# Side-chain substitutions in a minibinder against a dehydrogenase C-terminal domain

An arginine projects from a helix of the target, offering a binder both a charged tip to pair with and a long nonpolar stem to lean against. Nearby, strands carrying valine, leucine and isoleucine form a hydrophobic surface. The target is a UDP-glucose/GDP-mannose dehydrogenase C-terminal domain-containing protein from Acidobacteriota, and the sequence used may be one domain of it.

Target sequence: MLLLGVAYKKDINDVRESPALSIIDRLRAKGADVRYHDPFVEEVRFDDSHTEGGGEALRSVELTDAELKAADCVVIVTDHSGIDYHHVTALAPLIVDTRNALNGDLRRASRARIIRL

Starting minibinder, 71 residues: SPYQAARESIRELREEGIDVPANLALELRQELLREFPGEDESPEGKLVAAAVIAFAYFLLRRARRERRRQQ

The two are predicted to dock like this:
Amino acid sequence: MLLLGVAYKKDINDVRESPALSIIDRLRAKGADVRYHDPFVEEVRFDDSHTEGGGEALRSVELTDAELKAADCVVIVTDHSGIDYHHVTALAPLIVDTRNALNGDLRRASRARIIRL
Amino acid sequence: SPYQAARESIRELREEGIDVPANLALELRQELLREFPGEDESPEGKLVAAAVIAFAYFLLRRARRERRRQQ
């Protein structure tokens, strides 16, 4: 699965108090392949006091055709203005929109199934 | 509602007759709700629902690949 945005707020590079990191950590612990794209957050760390070491790190992937086609689901977490949602709706198989980031024209033109939350 | 969307995704797993994955999605939901116990329509509630939905479809796609290999 591919997460679009992990920042706490739109168009910032701050992940403090973002639920996205805890959710990524739990999904990966259950065996899911989780990747993210965030133009403001290049890297996130899962620093965890019970893992006595440096945390695991994930880096933002480029929003390529290959990444969008390979994702079982694309989740819009943070609606950064720099994300090309036309590209996402053209290639993703399923989109879960948590931010109302997709406008009516994009939804009507989309080949993806769209779940609006 | 976000809650209903997540339930529908788990229902789809059960309809496919998948041995383990539906209870894994239910476990994920329970764990996330313990951590993020806010309102269903809150930003956190929507993220919990989105995580459950995404995980359910990950499990469904994996199970469909497994069936094709067995045929």

In the starting design, the binder's second helix met that arginine, target Arg26, while its third helix lay across the strands. Every statement about binding here derives from a computed assessment of a modelled structure, and nothing was measured. Each mutant was made from the best design so far and compared with it. Residues belong to the binder unless marked as the target's.

## 1. Leu47Tyr + Phe55Gln

Leu47Tyr + Phe55Gln was predicted to be strongly deleterious. On the third helix, Leu47 had rested against target Pro19, Val77 and Thr98, and Phe55 against target Leu27, Lys30 and Ala32. The mutant could not be placed reliably on the target. Tyrosine may have been too bulky, or glutamine too polar, but their effects could not be separated.

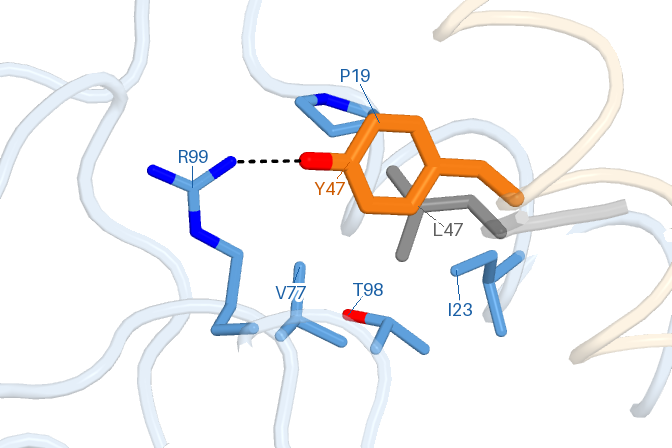
Leu47Tyr beside target Pro19, Val77 and Thr98, with the old side chain in gray, the new one in orange and target residues in blue. Here and below, any dashes link polar atoms that lie close in one sampled model; some don't hold up in repeat predictions, and the text doesn't count them.

## 2. Leu28Asp + Ile53Leu

The Leu28Asp + Ile53Leu mutant was predicted to bind far worse. Leu28, on the second helix, had touched target Leu27 and Lys30, while Ile53, on the third, had covered target Val96 and Ile115. No dependable binding mode emerged. Aspartate brought charge to a nonpolar contact and leucine shifted a side-chain branch, either of which could have spoiled the fit.

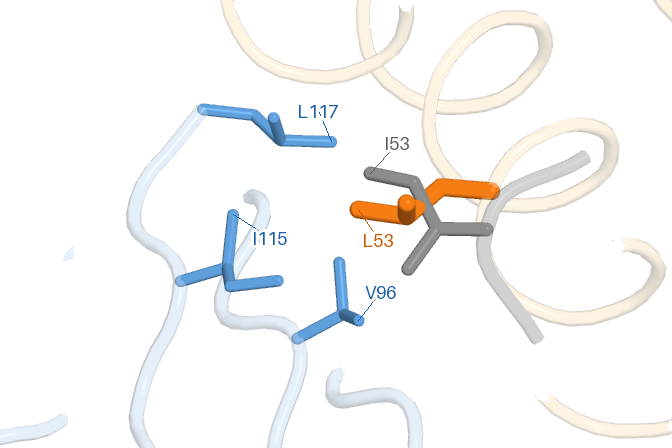
Ile53Leu with target Val96, Ile115 and Leu117.

## 3. Phe36Arg + Ala49Val

Together, Phe36Arg + Ala49Val were predicted to be very harmful. The loop residue Phe36 had lain against target Pro19, Ser22 and Ile23, whereas arginine found no lasting partner. Second-helix contacts with target Arg26 and Lys30 also fell away. Val49 reached target Leu117 more fully than alanine had, but this apparently could not make up for the losses.

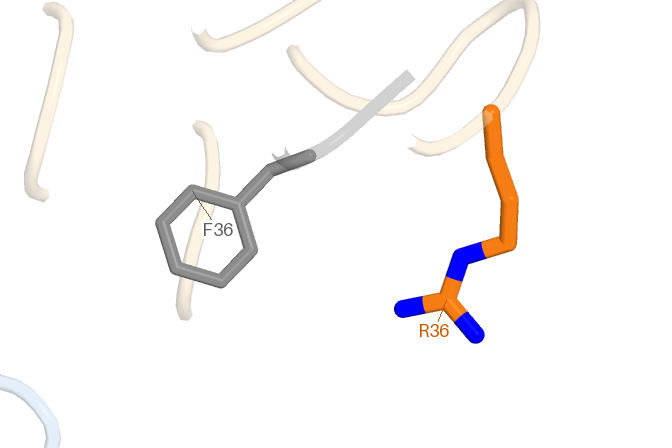
Phe36Arg, with the old binder superimposed on the new pose.

## 4. Glu44Ser + Ile53Trp

Much worse binding was predicted for Glu44Ser + Ile53Trp. Glu44, on the third helix, had only grazed target Pro19, and serine made no consistent contact. Trp53 kept target Val96 and Ile115 and added target Cys73 and Leu94. However, Ala54 lost target Cys73, Phe55 lost target Ala32, and Phe36 lost target Ile23. The large ring may have won its contacts by displacing the rest of the binder.

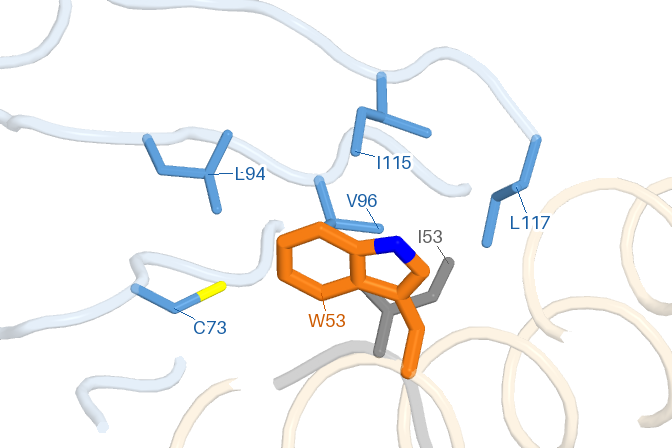
Ile53Trp among target Cys73, Leu94, Val96 and Ile115.

## 5. Ala50Met

Ala50Met alone was predicted to be highly deleterious. Ala50 had sat on the third helix directly against target Val96, and with methionine the binder's placement became uncertain. Where a side chain as short as alanine already reaches the target, there is probably little room for a longer one.

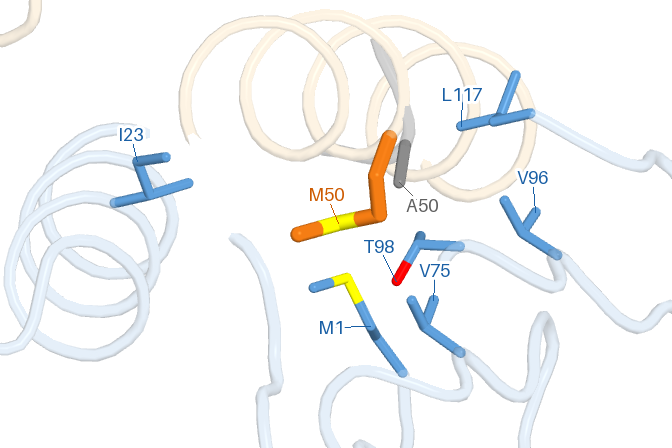
Ala50Met near target Met1, Ile23, Val75 and Val96.

## 6. Ile53Trp + Arg61Leu

Ile53Trp + Arg61Leu was predicted to bind much worse. Ile53 had met target Val96 and Ile115, and Arg61, farther along the same helix, had formed a salt bridge with target Asp72. The mutant yielded no trustworthy complex. Leucine cannot supply that charge pairing, and the poor showing of both Trp53 mutants also suggested crowding, although neither isolated it.

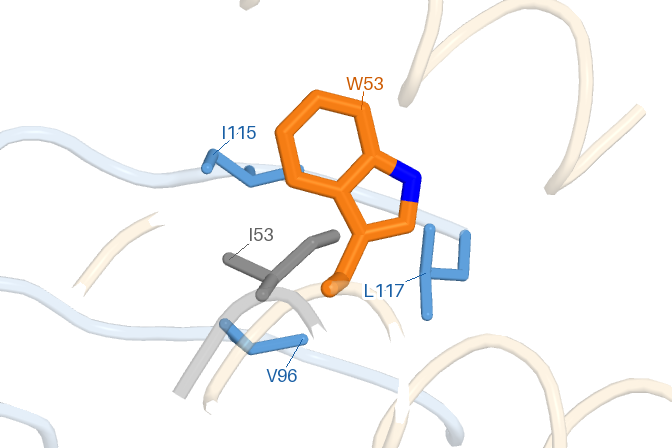
Ile53Trp beside target Val96, Ile115 and Leu117.

## 7. Phe55Val

The single substitution Phe55Val was predicted to be severely harmful. Phenylalanine had spanned target Leu27, Lys30 and Ala32, but valine only brushed the leucine. Phe58 also lost target Gly31 and Ala32, while Ala51 gained target Leu27. Since valine is hydrophobic too, the position seemed to need the reach and broad face of the ring.

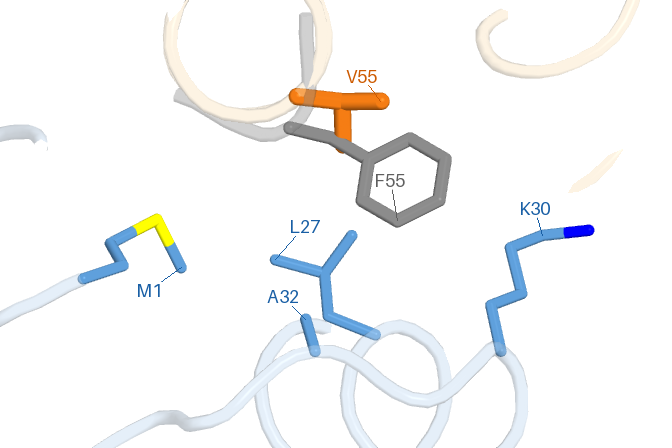
Phe55Val with target Met1, Leu27, Lys30 and Ala32.

## 8. Tyr57Asp

With Tyr57Asp, the design was predicted to bind far worse. This third-helix tyrosine had leaned on target Leu94 and hydrogen-bonded to target Arg113. An acid might look attractive near an arginine, yet no convincing arrangement was found. Aspartate was probably too short and too polar to take over the tyrosine's roles.

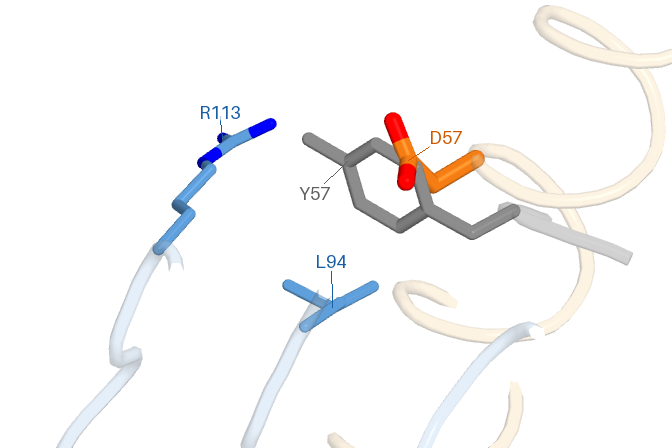
Tyr57Asp near target Leu94 and Arg113.

## 9. Leu24Ile

Leu24Ile was predicted to be neutral. Leu24, on the second helix, had made no persistent contact, while isoleucine touched target Lys30. An extra contact with a flexible lysine apparently added little. The substitution was not kept, and the starting sequence remained the best design so far.

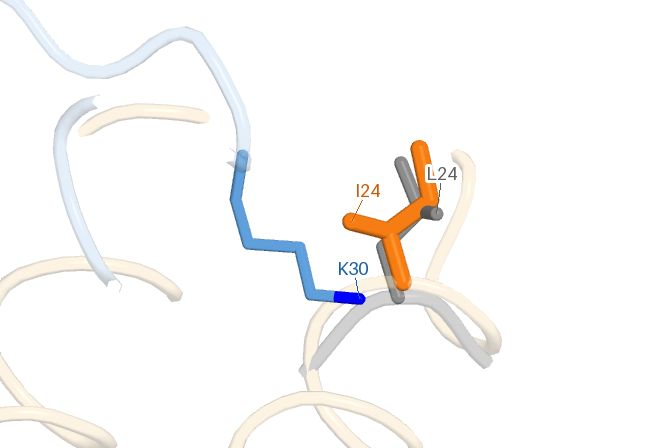
Leu24Ile next to target Lys30.

## 10. Leu32Asp

Leu32Asp was predicted to be deleterious. Leu32, on the second helix, had lain along target Arg26, but aspartate did not engage the target despite its complementary charge. Glu31 lost its salt bridges to target Arg26 and Lys30, although Glu27 gained one to the arginine. The leucine's nonpolar surface was probably more useful than another acid on an already acidic helix.

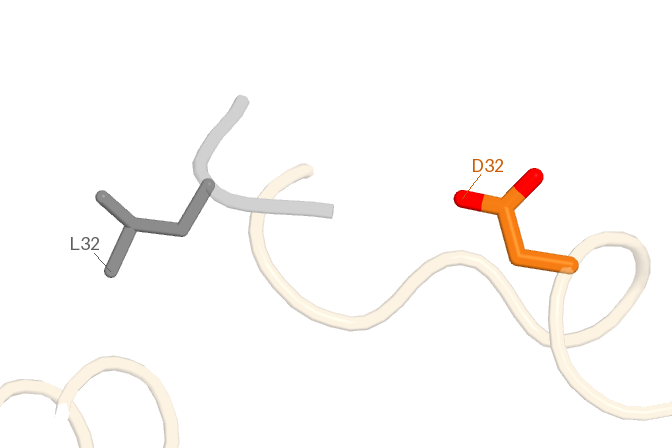
Leu32Asp, with the earlier binder overlaid on the mutant's pose.

## 11. Leu28Asn + Glu35Gln

The pair Leu28Asn + Glu35Gln was predicted to be strongly harmful. Leu28 had contacted target Leu27 and Lys30, and Glu35 had made a hydrogen bond to target Ser22 and a salt bridge to target Arg26. Neither amide held on to the target, and Phe36 slipped off target Pro19 and Ser22. Removing a hydrophobic contact and a charge together may have loosened the second helix and the loop after it.

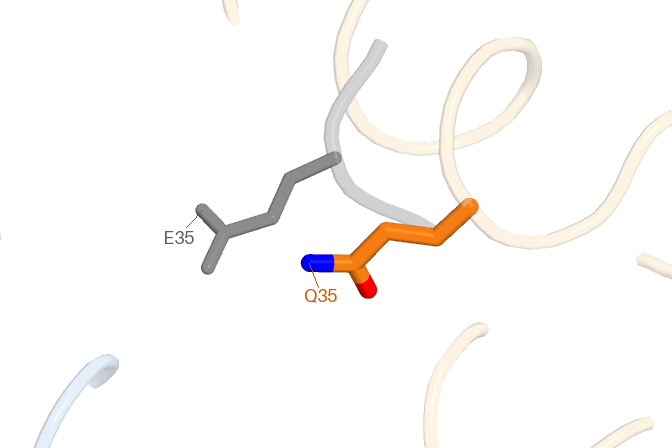
Glu35Gln, with the old binder aligned to the new pose.

## 12. Ala54Glu

Far worse binding was predicted for Ala54Glu. The methyl group of Ala54 had nestled against target Met1 and Cys73, and the mutant had no well-defined position on the target. Glutamate probably introduced both excess bulk and an unpaired charge into a tight, nonpolar spot.

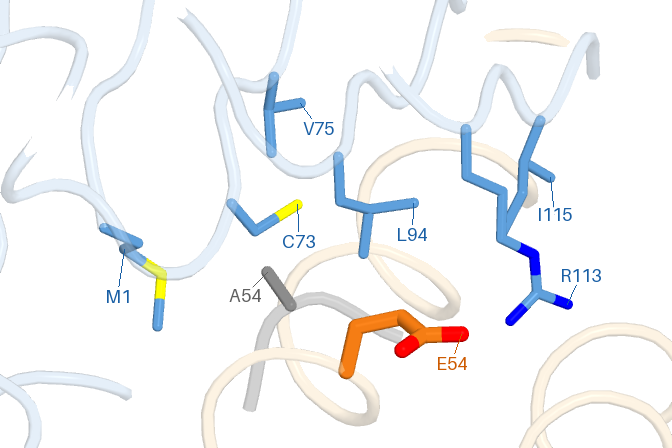
Ala54Glu, laid onto the earlier design's pose, near target Met1, Cys73, Val75 and Leu94.

## 13. Leu28Gln + Phe55Leu

Leu28Gln + Phe55Leu was predicted to be very deleterious. Both original residues had touched target Leu27, and neither replacement did. Gln28 only skimmed target Lys30, Leu55 kept that lysine but lost target Ala32, and Ala54 parted from target Cys73. This was consistent with a need for the ring at position 55, though glutamine may have shared the blame.

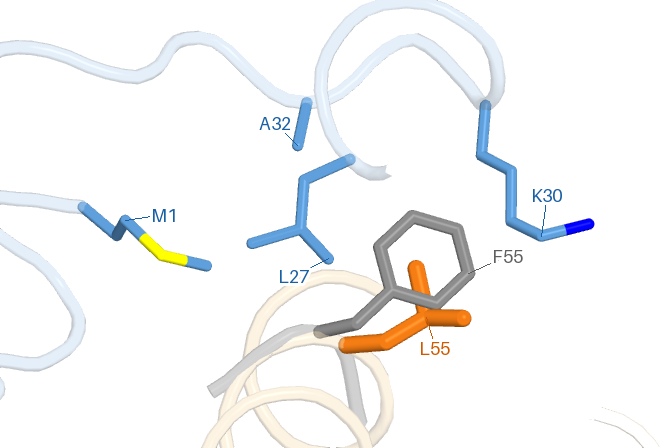
Phe55Leu beside target Met1, Leu27, Lys30 and Ala32.

## 14. Glu35Leu + Phe58Trp

Glu35Leu + Phe58Trp was predicted to be beneficial. Leu35 gave up glutamate's polar bonds to target Ser22 and Arg26 and rested against the arginine instead. On the third helix, Trp58 retained phenylalanine's contacts with target Gly31 and Ala32 and extended to target Met1. Arg65 also gained a salt bridge to target Asp72.

A broader ring may have covered this target loop better, and leucine may have suited the arginine's stem, but neither substitution was tested alone. Both were carried forward in the new best design so far.

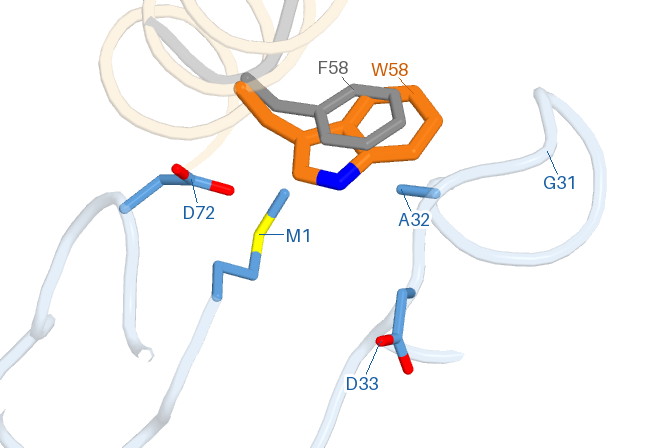
Phe58Trp with target Met1, Gly31 and Ala32.

## 15. Leu35Ser + Phe55His

The Leu35Ser + Phe55His mutant was predicted to bind much worse. Serine lost the leucine's contact with target Arg26, while histidine still met target Leu27 and Lys30 but no longer target Ala32. Both replacements were smaller and more polar, so reduced hydrophobic coverage at either site was a plausible cause.

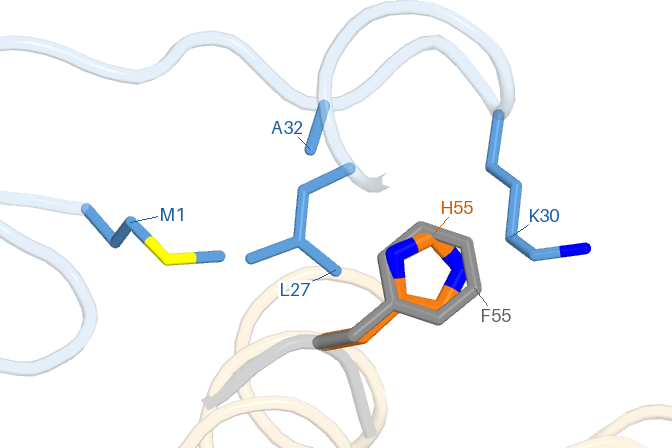
Phe55His near target Met1, Leu27, Lys30 and Ala32.

## 16. Glu44Leu

On its own, Glu44Leu was predicted to be helpful. Where glutamate had scarcely reached target Pro19, leucine settled against it, a reasonable match for proline's nonpolar ring.

Contacts along the second helix changed as well. Leu24 gained target Lys30, Leu28 gained target Ile23, and Glu27 paired with target Arg26, while Glu31 lost its salt bridges and Leu32 left that arginine. The predicted benefit may therefore have been partly indirect. Leu44 joined Leu35 and Trp58 in the best design so far.

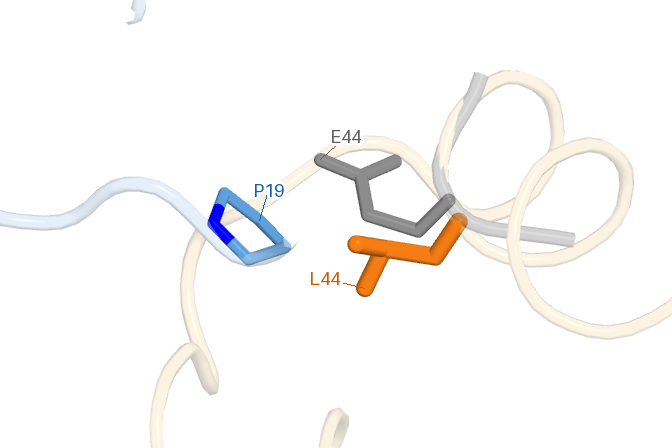
Glu44Leu next to target Pro19.

## 17. Lys46Val + Trp58Leu

Lys46Val + Trp58Leu was predicted to be highly harmful. Lys46, on the third helix, had hydrogen-bonded to the backbone of target Leu117. Valine touched that residue and target Thr98, but its side chain could not donate the bond. Leu58 kept target Ala32 and lost target Gly31, and the salt bridge from Glu27 to target Arg26 disappeared. Either the missing amine or the missing ring could have been responsible.

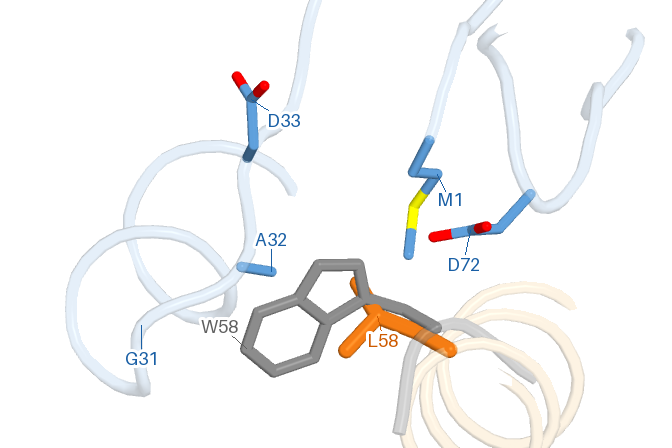
Trp58Leu beside target Met1, Gly31 and Ala32.

## 18. Ala5Ile + Leu28Phe

Worse binding was predicted for Ala5Ile + Leu28Phe. On the first helix, Ile5 made firmer contact with target Leu117 than alanine had. Phe28 met target Leu27 and Lys30, whereas leucine had met target Ile23 and Arg26. The salt bridges to target Arg26 and Lys30 passed from Glu27 back to Glu31. These exchanges did not clearly explain the decline, and neither substitution was kept.

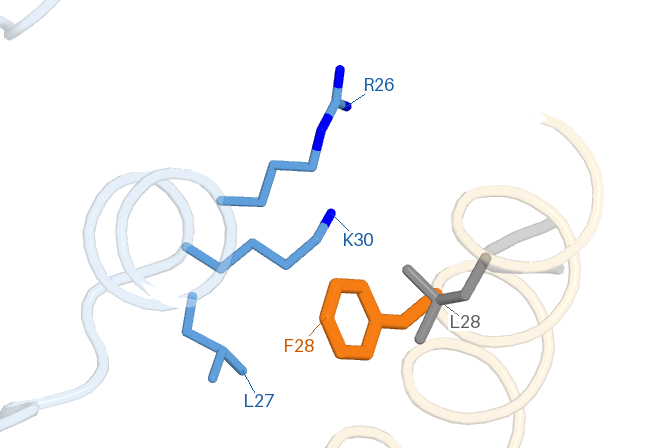
Leu28Phe near target Arg26, Leu27 and Lys30, with the old binder superimposed on the new pose.

## The resulting design

The best design overall carried Glu35Leu + Glu44Leu + Phe58Trp. It was predicted to bind better than the starting design, and its interface was modelled with confidence.

Final sequence: SPYQAARESIRELREEGIDVPANLALELRQELLRLFPGEDESPLGKLVAAAVIAFAYWLLRRARRERRRQQ

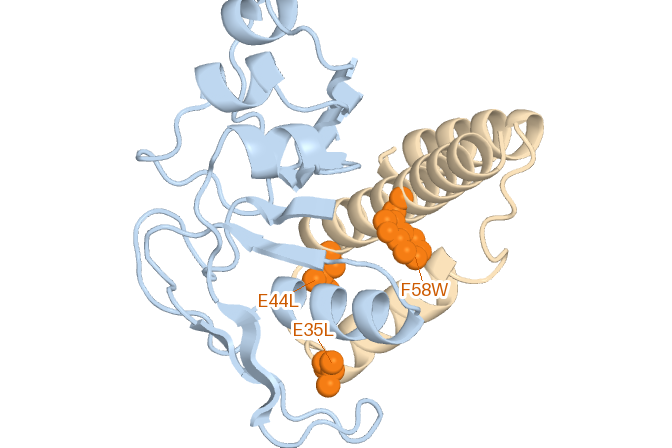
The final complex, with the target in pale blue, the binder in pale orange and the side chains changed by Glu35Leu, Glu44Leu and Phe58Trp as orange spheres.

## What this target wants from a binder

The predictions favored a closely fitted third helix. Single substitutions gave the clearest evidence: they supported small alanines at positions 50 and 54, facing the target's strands, with phenylalanine at 55 against target Leu27, Lys30 and Ala32, and tyrosine at 57 against target Leu94 and Arg113. Paired substitutions pointed less firmly to isoleucine at 53, tryptophan at 58, lysine at 46 for the backbone of target Leu117, and arginine at 61 for target Asp72.

Around the target helix bearing Pro19, Ile23 and Arg26, the predictions favored nonpolar side chains. These were leucines at binder positions 32 and 44 and, on paired evidence, leucines at 28, 35 and 47 with phenylalanine at 36. Glu27 supplied salt bridges to target Arg26 and Lys30 in the final model. Leu35 had no steady contact there, so its role remained uncertain.

The changes to avoid, according to the predictions, were added bulk or charge where the third helix lay close to the strands, smaller replacements for the aromatic rings, and polar residues in place of the interface leucines.